Designing a minibinder for a DUF5655 domain-containing protein

The starting design is an 81-residue minibinder that lays two helices against a DUF5655 domain-containing protein from unclassified Chloroflexota. Every structure and binding outcome described here comes from computation, not experiment.

Target sequence: MSVGLFNDKTNPPSEAQVLEAVGPKVHLWKQLLQVLRSQYRVIEDFKYLYGKRYGWALRFRVKSQLLVSLFPTQGGFVAQVNLGPEDIEQALALNPSDNIQKAIERANPYPEGRWLFISIETEEDLRDVQRLVEMRARSKRLV

Starting design: SEEEEEEEEEKLDDAILLLNAFRNAIVFYQKTGDKEYVELAKEVYKEITKESKALLKKVPKLKRLLKKAEKEFFEIVKAVQ

Structure prediction before any mutation:
Amino acid sequence: MSVGLFNDKTNPPSEAQVLEAVGPKVHLWKQLLQVLRSQYRVIEDFKYLYGKRYGWALRFRVKSQLLVSLFPTQGGFVAQVNLGPEDIEQALALNPSDNIQKAIERANPYPEGRWLFISIETEEDLRDVQRLVEMRARSKRLV
Amino acid sequence: SEEEEEEEEEKLDDAILLLNAFRNAIVFYQKTGDKEYVELAKEVYKEITKESKALLKKVPKLKRLLKKAEKEFFEIVKAVQ
């Protein structure tokens, strides 16, 4: 199983196909895009990431560094947020939702941090991901 | 130019992401025994070799991480054949 629905490097989806795939979660998708575009000086691209297990993702970059990647799925989307070890500790100390805690637990613990993959299913998930994105932005001095 | 410098920084950032995807695939295989992670590692390594290896070798820490991951990867590939 791949993270994103669109896992063919040679066949990028159209914007219409992305929105159709996100489907019932499109309002959360649009809300997150609005927040990212309004709060950060983002450059966006849509790129096939890493291999067939990941797929096409909408990426948000600030000052040449990746801030967050969004993978459309079948009926939703997954946010990838990469956090350093101090930010992981801070996230846990904030008593995060079960969804966030499970994402941290699933991730490989490296000295440089973890890659968090979070399925955004609810408004609470959206707020949690926004919080994690802000942690990364501050730690990387992107704001 | 400033545009060229930003593109080079983006390429290095992406190269680091590919390296980490490679390292992740190796660790996930080691944890689960799932051979699909070996196939993922192969796919990511092709991209590293094609686009990123020269950039990663310019930074001593990244060069060491790549070399360690390559050693583990080739040992895994040999063992599962």

On the binder's first helix, Asp13 and Asp14 form salt bridges with target Arg61, and Asp14 also pairs with Arg59. Binder Leu17 and Ala21 rest on target Tyr50 and Trp115, while binder residues from Arg23 to Lys31 meet the target loop bearing Asn108, Tyr110 and Glu112. The second helix runs along target Tyr48 to Tyr54. Each round changes the binder and is compared with the current lead, initially this design.

Round 1. What does L17W do? Result: Predicted affinity is lower. Leu17, on the first helix, nestles against target Tyr50, Leu66 and Trp115. Tryptophan keeps those partners and also reaches Gln80 and Asn82, but its bulky ring may fit poorly beside these polar residues. More contact need not mean a better fit.

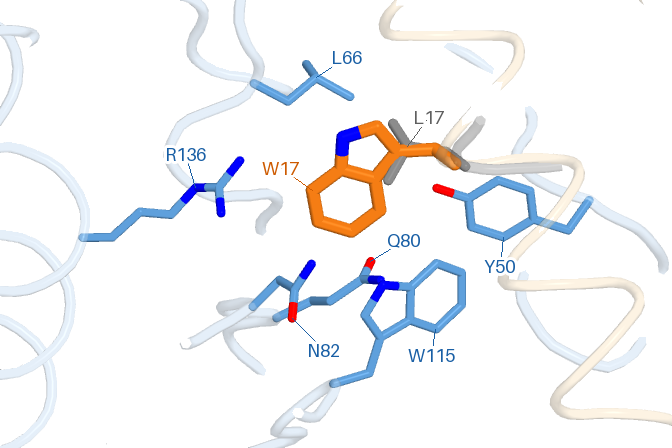
L17W beside target Tyr50, Leu66 and Trp115, with the old side chain gray, the new one orange and target residues blue. Only one of the repeated predictions is pictured each time, with dashes for its possible hydrogen bonds; the discussion ignores those that don't recur across predictions.

Round 2. How does E9A fare? Result: Predicted affinity is essentially unchanged, so the starting design remains the current lead. Glutamate and alanine both merely graze target Ser64, suggesting that this first-helix side chain contributes little.

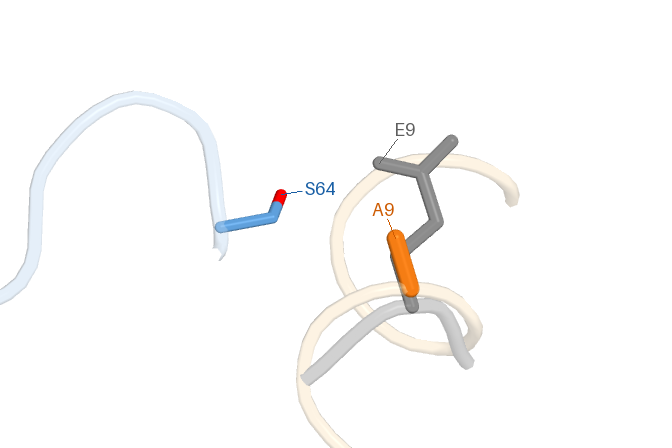
E9A near target Ser64.

Round 3. What follows from D14N+R23V? Result: The variant is a far poorer predicted binder, with no reliable placement on the target. Asp14 pairs with target Arg59 and Arg61, while Arg23 lies against Tyr110 and pairs with Glu112. Neutral replacements cannot make these salt bridges, a plausible cause, though the two effects cannot be separated.

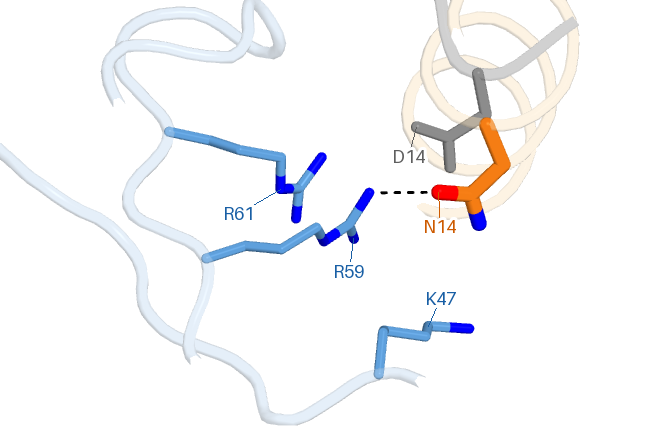
D14N with target Lys47, Arg59 and Arg61.

Round 4. What is the effect of E43K? Result: The change is computed to be unfavorable. On the second helix, Glu43 hydrogen-bonds to target Tyr48 and the Lys52 backbone and touches Gly51. Lysine holds no lasting contact, and some first-helix packing disappears too. The site probably needs a hydrogen-bond acceptor, which lysine's side chain is not.

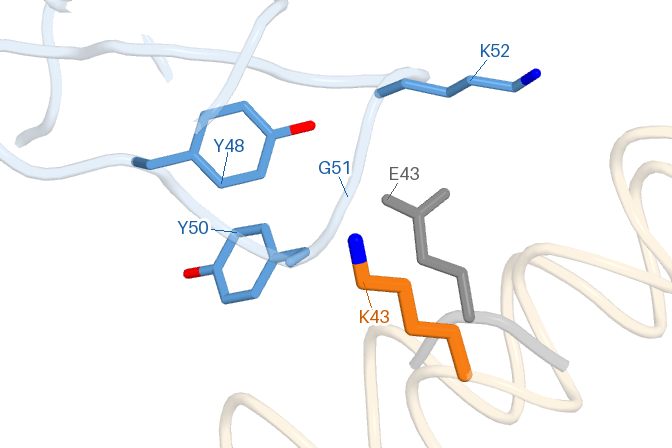
E43K with target Tyr48, Gly51 and Lys52.

Round 5. How does F28R+K31L compare? Result: Predicted affinity is much lower. Late in the first helix, Phe28 leans on target Asn108 and Lys31 hydrogen-bonds to it. The new arginine only skims Arg106 and Asn108, the leucine has no stable partner, and binder Arg23 and Val27 lose contacts with the same loop. Repulsion from target Arg106 or the missing hydrogen bond could be responsible.

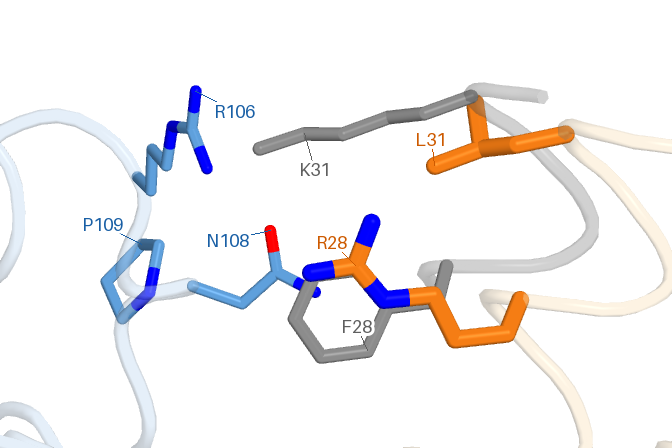
F28R+K31L near target Arg106, Asn108 and Pro109.

Round 6. What happens with D13N+L40R? Result: The pair is computed to be strongly unfavorable, and its position on the target is uncertain. Asp13 pairs with target Arg61 and hydrogen-bonds to the Leu66 backbone, while Leu40 sits against Gly51, Arg53 and Tyr54. Removing an acid beside one arginine and adding a positive charge beside another could each hurt.

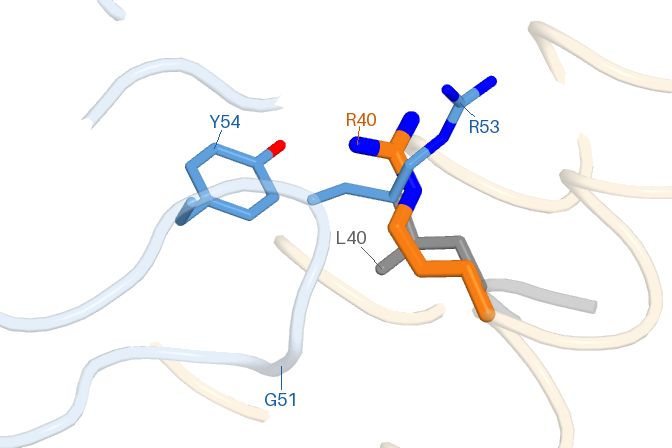
L40R with target Gly51, Arg53 and Tyr54.

Round 7. What does R23H+N24I bring? Result: This is a much poorer predicted binder, with no dependable bound arrangement. In the current lead, Arg23 pairs with target Glu112, Asn24 hydrogen-bonds to Asn108 and Tyr110, and both rest on Tyr110. Histidine is shorter and usually neutral, and isoleucine's side chain cannot hydrogen-bond, so both may loosen the hold on this loop.

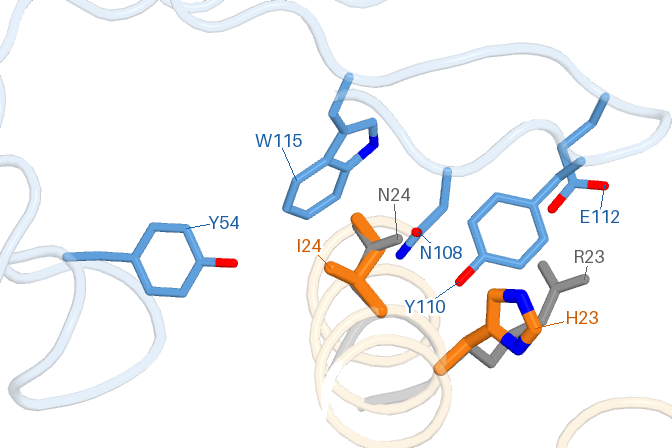
R23H+N24I laid onto the earlier design's pose, with target Asn108, Tyr110 and Glu112.

Round 8. How does E10I fare? Result: Predicted affinity is higher, and this variant becomes the current lead. Glu10, on the first helix, lies against target Arg61 and Ser64 without forming a salt bridge. Isoleucine has the same partners, so the contacts alone do not explain the gain. A nonpolar side chain may be easier to bury against the arginine's hydrocarbon stem.

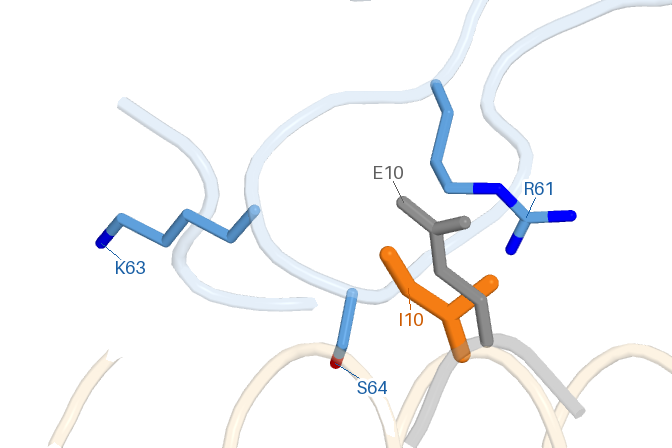
E10I with target Arg61, Lys63 and Ser64.

Round 9. What is the effect of R23G? Result: The variant is a poorer predicted binder. Glycine gives up arginine's packing on target Tyr110 and its salt bridge to Glu112. Binder Asn20 now touches Tyr110, but Val27 no longer does. The missing side chain probably matters, and glycine may also destabilize the helix.

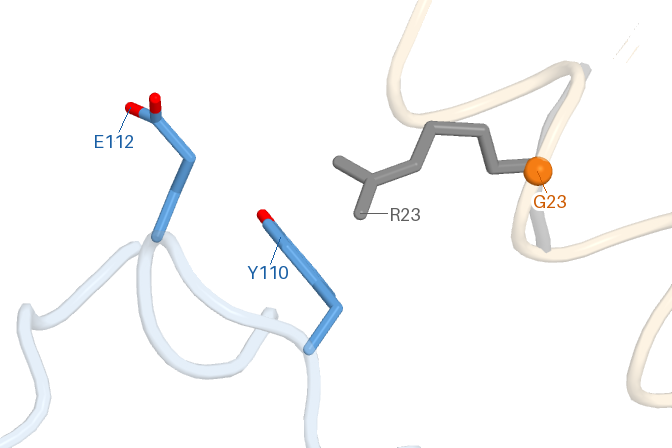
R23G near target Tyr110 and Glu112.

Round 10. What comes of E6L+R23M? Result: Computed binding is about level, and the pair is not kept. Early in the first helix, Glu6 only brushes target Ile43, Lys63 and Ser64, whereas leucine settles against the last two. Met23 loses arginine's contacts with Tyr110 and Glu112, and binder Asn24 and Val27 also release Tyr110. A gain at one end may offset a loss at the other.

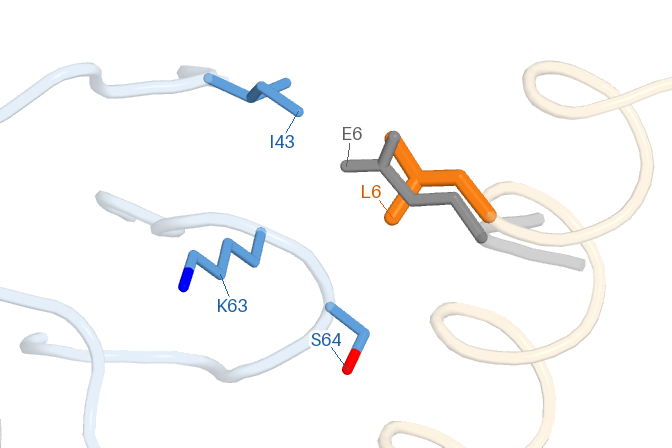
E6L with target Ile43, Lys63 and Ser64.

Round 11. What does E36Y do? Result: Predicted affinity is far lower. Glu36, on the second helix, forms a salt bridge with target Arg53, which tyrosine can only lean against. Farther away, binder Leu17 loses Tyr50 and Trp115, and Arg23 loses its packing on Tyr110. The charge pair may help position the whole binder.

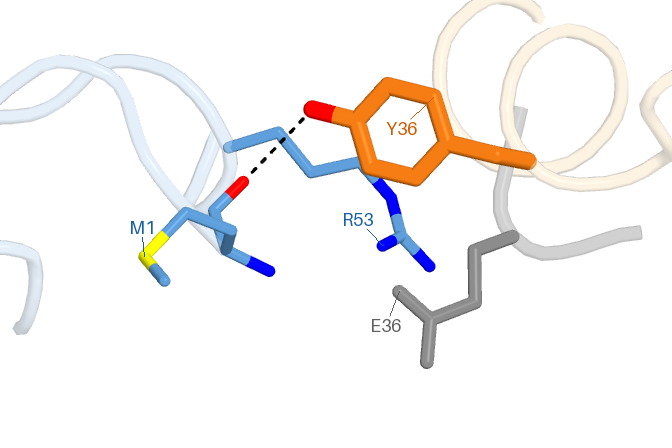
E36Y with target Met1 and Arg53.

Round 12. How does D13T+K31A compare? Result: Together the changes are computed to be highly unfavorable. Thr13 scarcely reaches target Arg61, Ser64 and Gln65, losing aspartate's salt bridge and its hydrogen bond to the Leu66 backbone. Ala31 drops the hydrogen bond to Asn108, and binder Leu17 slips off Tyr50 and Trp115. Either polar loss might unseat the first helix.

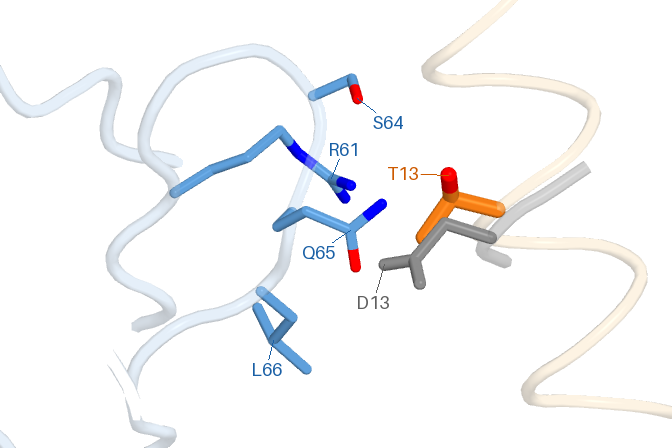
D13T with target Arg61, Ser64, Gln65 and Leu66.

Round 13. What happens with E6L+F28D? Result: The variant is a better predicted binder and becomes the current lead, carrying both changes alongside E10I. Leu6 again turns a glancing contact into packing on target Lys63 and Ser64. Asp28 replaces phenylalanine's packing on Asn108 with a hydrogen bond, which seems suited to that polar amide. Binder Asp13 also gains packing on Gln65, and Glu36 on Arg53. Neither change is tested alone, so the credit belongs to the pair.

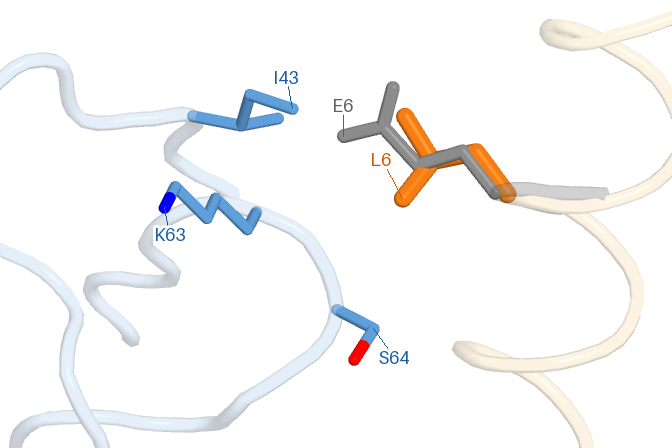
E6L beside target Ile43, Lys63 and Ser64.

Round 14. What follows from L17V+R23Y? Result: Predicted affinity is lower. The shorter Val17 keeps target Tyr50 and Trp115 but misses Leu66. Tyr23 still rests on Tyr110 but cannot form the salt bridge to Glu112, which binder Lys61 picks up. Binder Asn24 also loses its hydrogen bond to Tyr110. Either change could account for the decline.

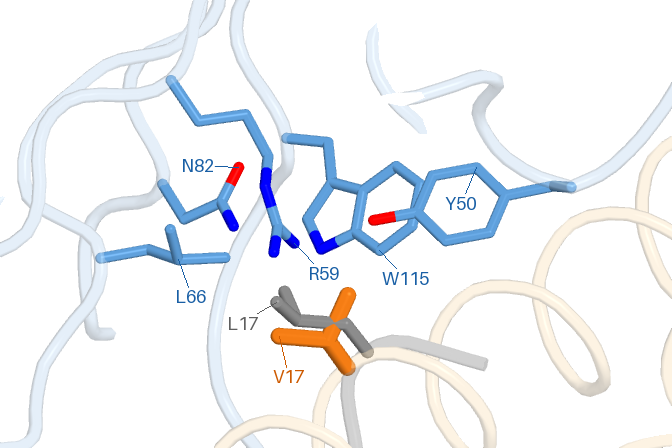
L17V with target Tyr50, Leu66 and Trp115.

Round 15. How does A21D fare? Result: It makes a far poorer predicted binder. Aspartate touches the same target rings as alanine, Tyr50 and Trp115, but burying a charge there is probably costly. The disturbance extends to binder Asp34, Glu36 and Tyr37, which each lose a contact with target Arg53.

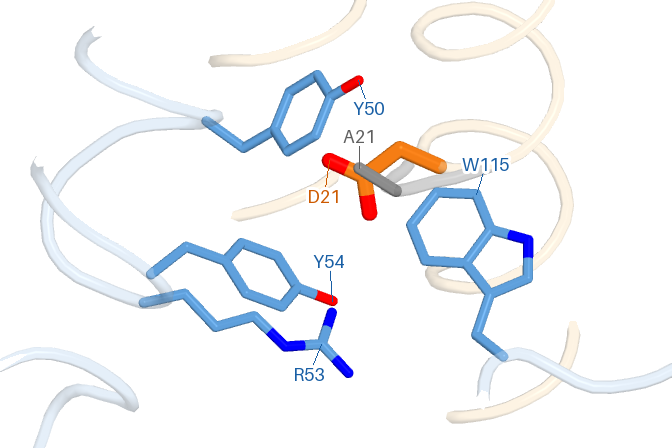
A21D with target Tyr50, Arg53, Tyr54 and Trp115.

Round 16. What does V27I do? Result: Predicted affinity holds roughly steady, and valine stays. Val27 touches target Asn108 and Tyr110, while the larger isoleucine touches Tyr110 and Pro111. Binder Asn20 and Asn24 gain contacts with Glu112, but Leu17 and Asn20 leave Trp115. The gains and losses appear to balance.

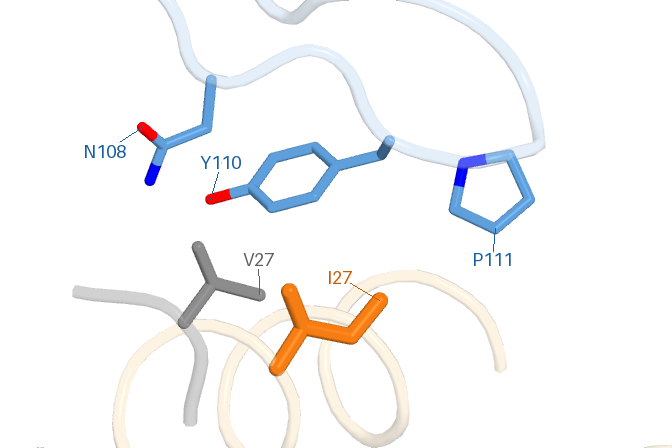
V27I with target Asn108, Tyr110 and Pro111.

Round 17. What is the effect of K46A? Result: It is computed to be neutral and is not adopted. Neither lysine nor alanine at this second-helix position makes lasting contact with the target, which likely explains the indifference.

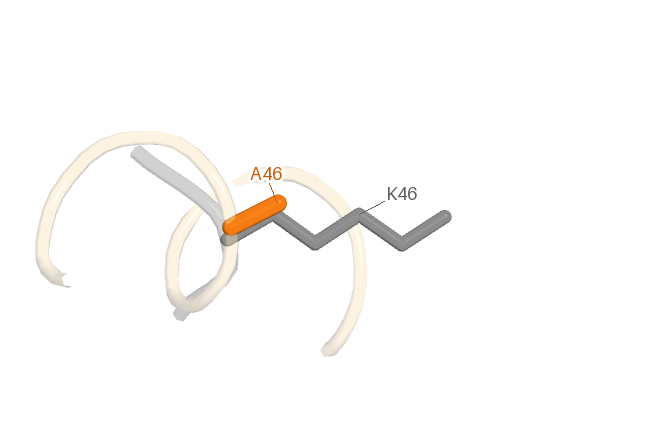
K46A, with no target residue close enough to be drawn.

Round 18. How does R23H compare? Result: The change is computed to be unfavorable. Histidine only grazes target Pro109 and Tyr110, giving up arginine's packing and its salt bridge to Glu112. Binder Asn24 loses Tyr110, and Glu43 loses its hydrogen bond to the Lys52 backbone. As with glycine, the loss suggests that arginine's reach and charge are useful here.

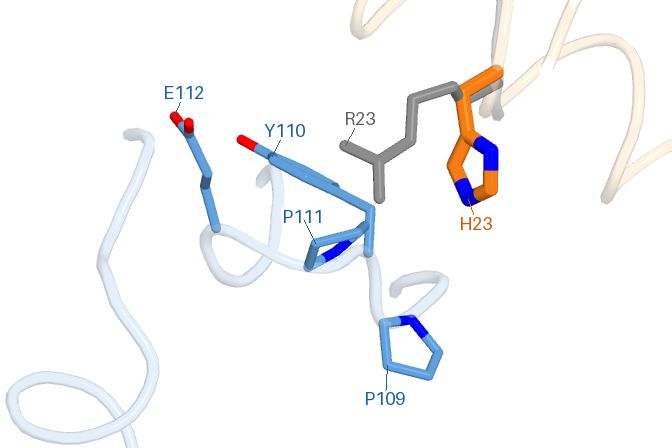
R23H with target Pro109, Tyr110 and Glu112.

Round 19. What comes of E36D? Result: Predicted affinity is much the same, and the current lead keeps glutamate. The shorter aspartate preserves both the packing and the salt bridge with target Arg53. Set beside E36Y, this suggests that negative charge matters more here than exact length.

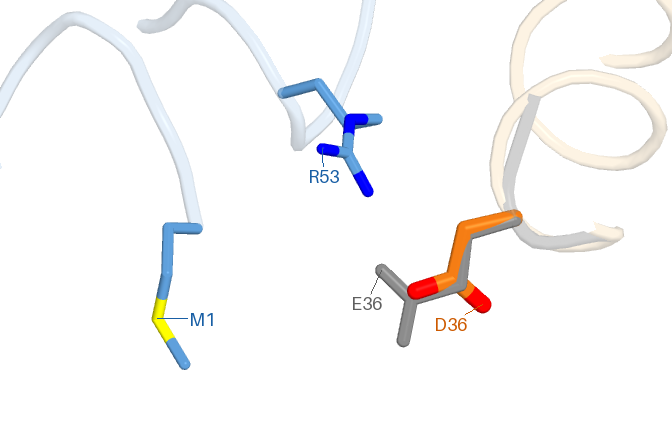
E36D with target Met1 and Arg53.

The best design overall is the one from round 13, carrying E6L+E10I+F28D. It is a far better predicted binder than the starting design, and its interface is modelled with confidence.

Final design: SEEEELEEEIKLDDAILLLNAFRNAIVDYQKTGDKEYVELAKEVYKEITKESKALLKKVPKLKRLLKKAEKEFFEIVKAVQ

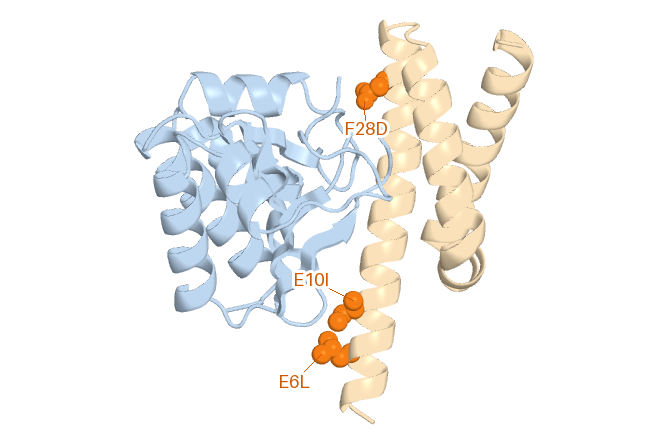
The final complex, with the target pale blue, the binder pale orange and the side chains that differ from the start as orange spheres.

What does this target want from a binder? The predictions favor a nonpolar center flanked by acids and hydrogen-bonding residues. At the center, binder Leu17 and the small Ala21 suit target Tyr50 and Trp115. Avoid tryptophan at 17 and aspartate at 21. Toward the start of the first helix, isoleucine is favored at 10, against target Arg61 and Ser64, with Leu6 supported only as part of a pair.

Around that center, the predictions favor either acid at binder position 36 for target Arg53, and glutamate over lysine at 43 for target Tyr48 and the Lys52 backbone. Binder Asp13 and Asp14, facing target Arg61 and its basic neighbors, and Leu40, against Gly51, Arg53 and Tyr54, also look worth keeping, though each is changed only alongside another residue.

At the target's Asn108 to Glu112 loop, the predictions favor binder Arg23 and, on evidence from paired changes, the hydrogen-bonding set of Asn24, Asp28 and Lys31. Valine and isoleucine serve about equally at binder position 27, and positions 9 and 46 tolerate alanine. Above all, avoid giving up a salt bridge for bulk or placing a charge against the target's central aromatic rings.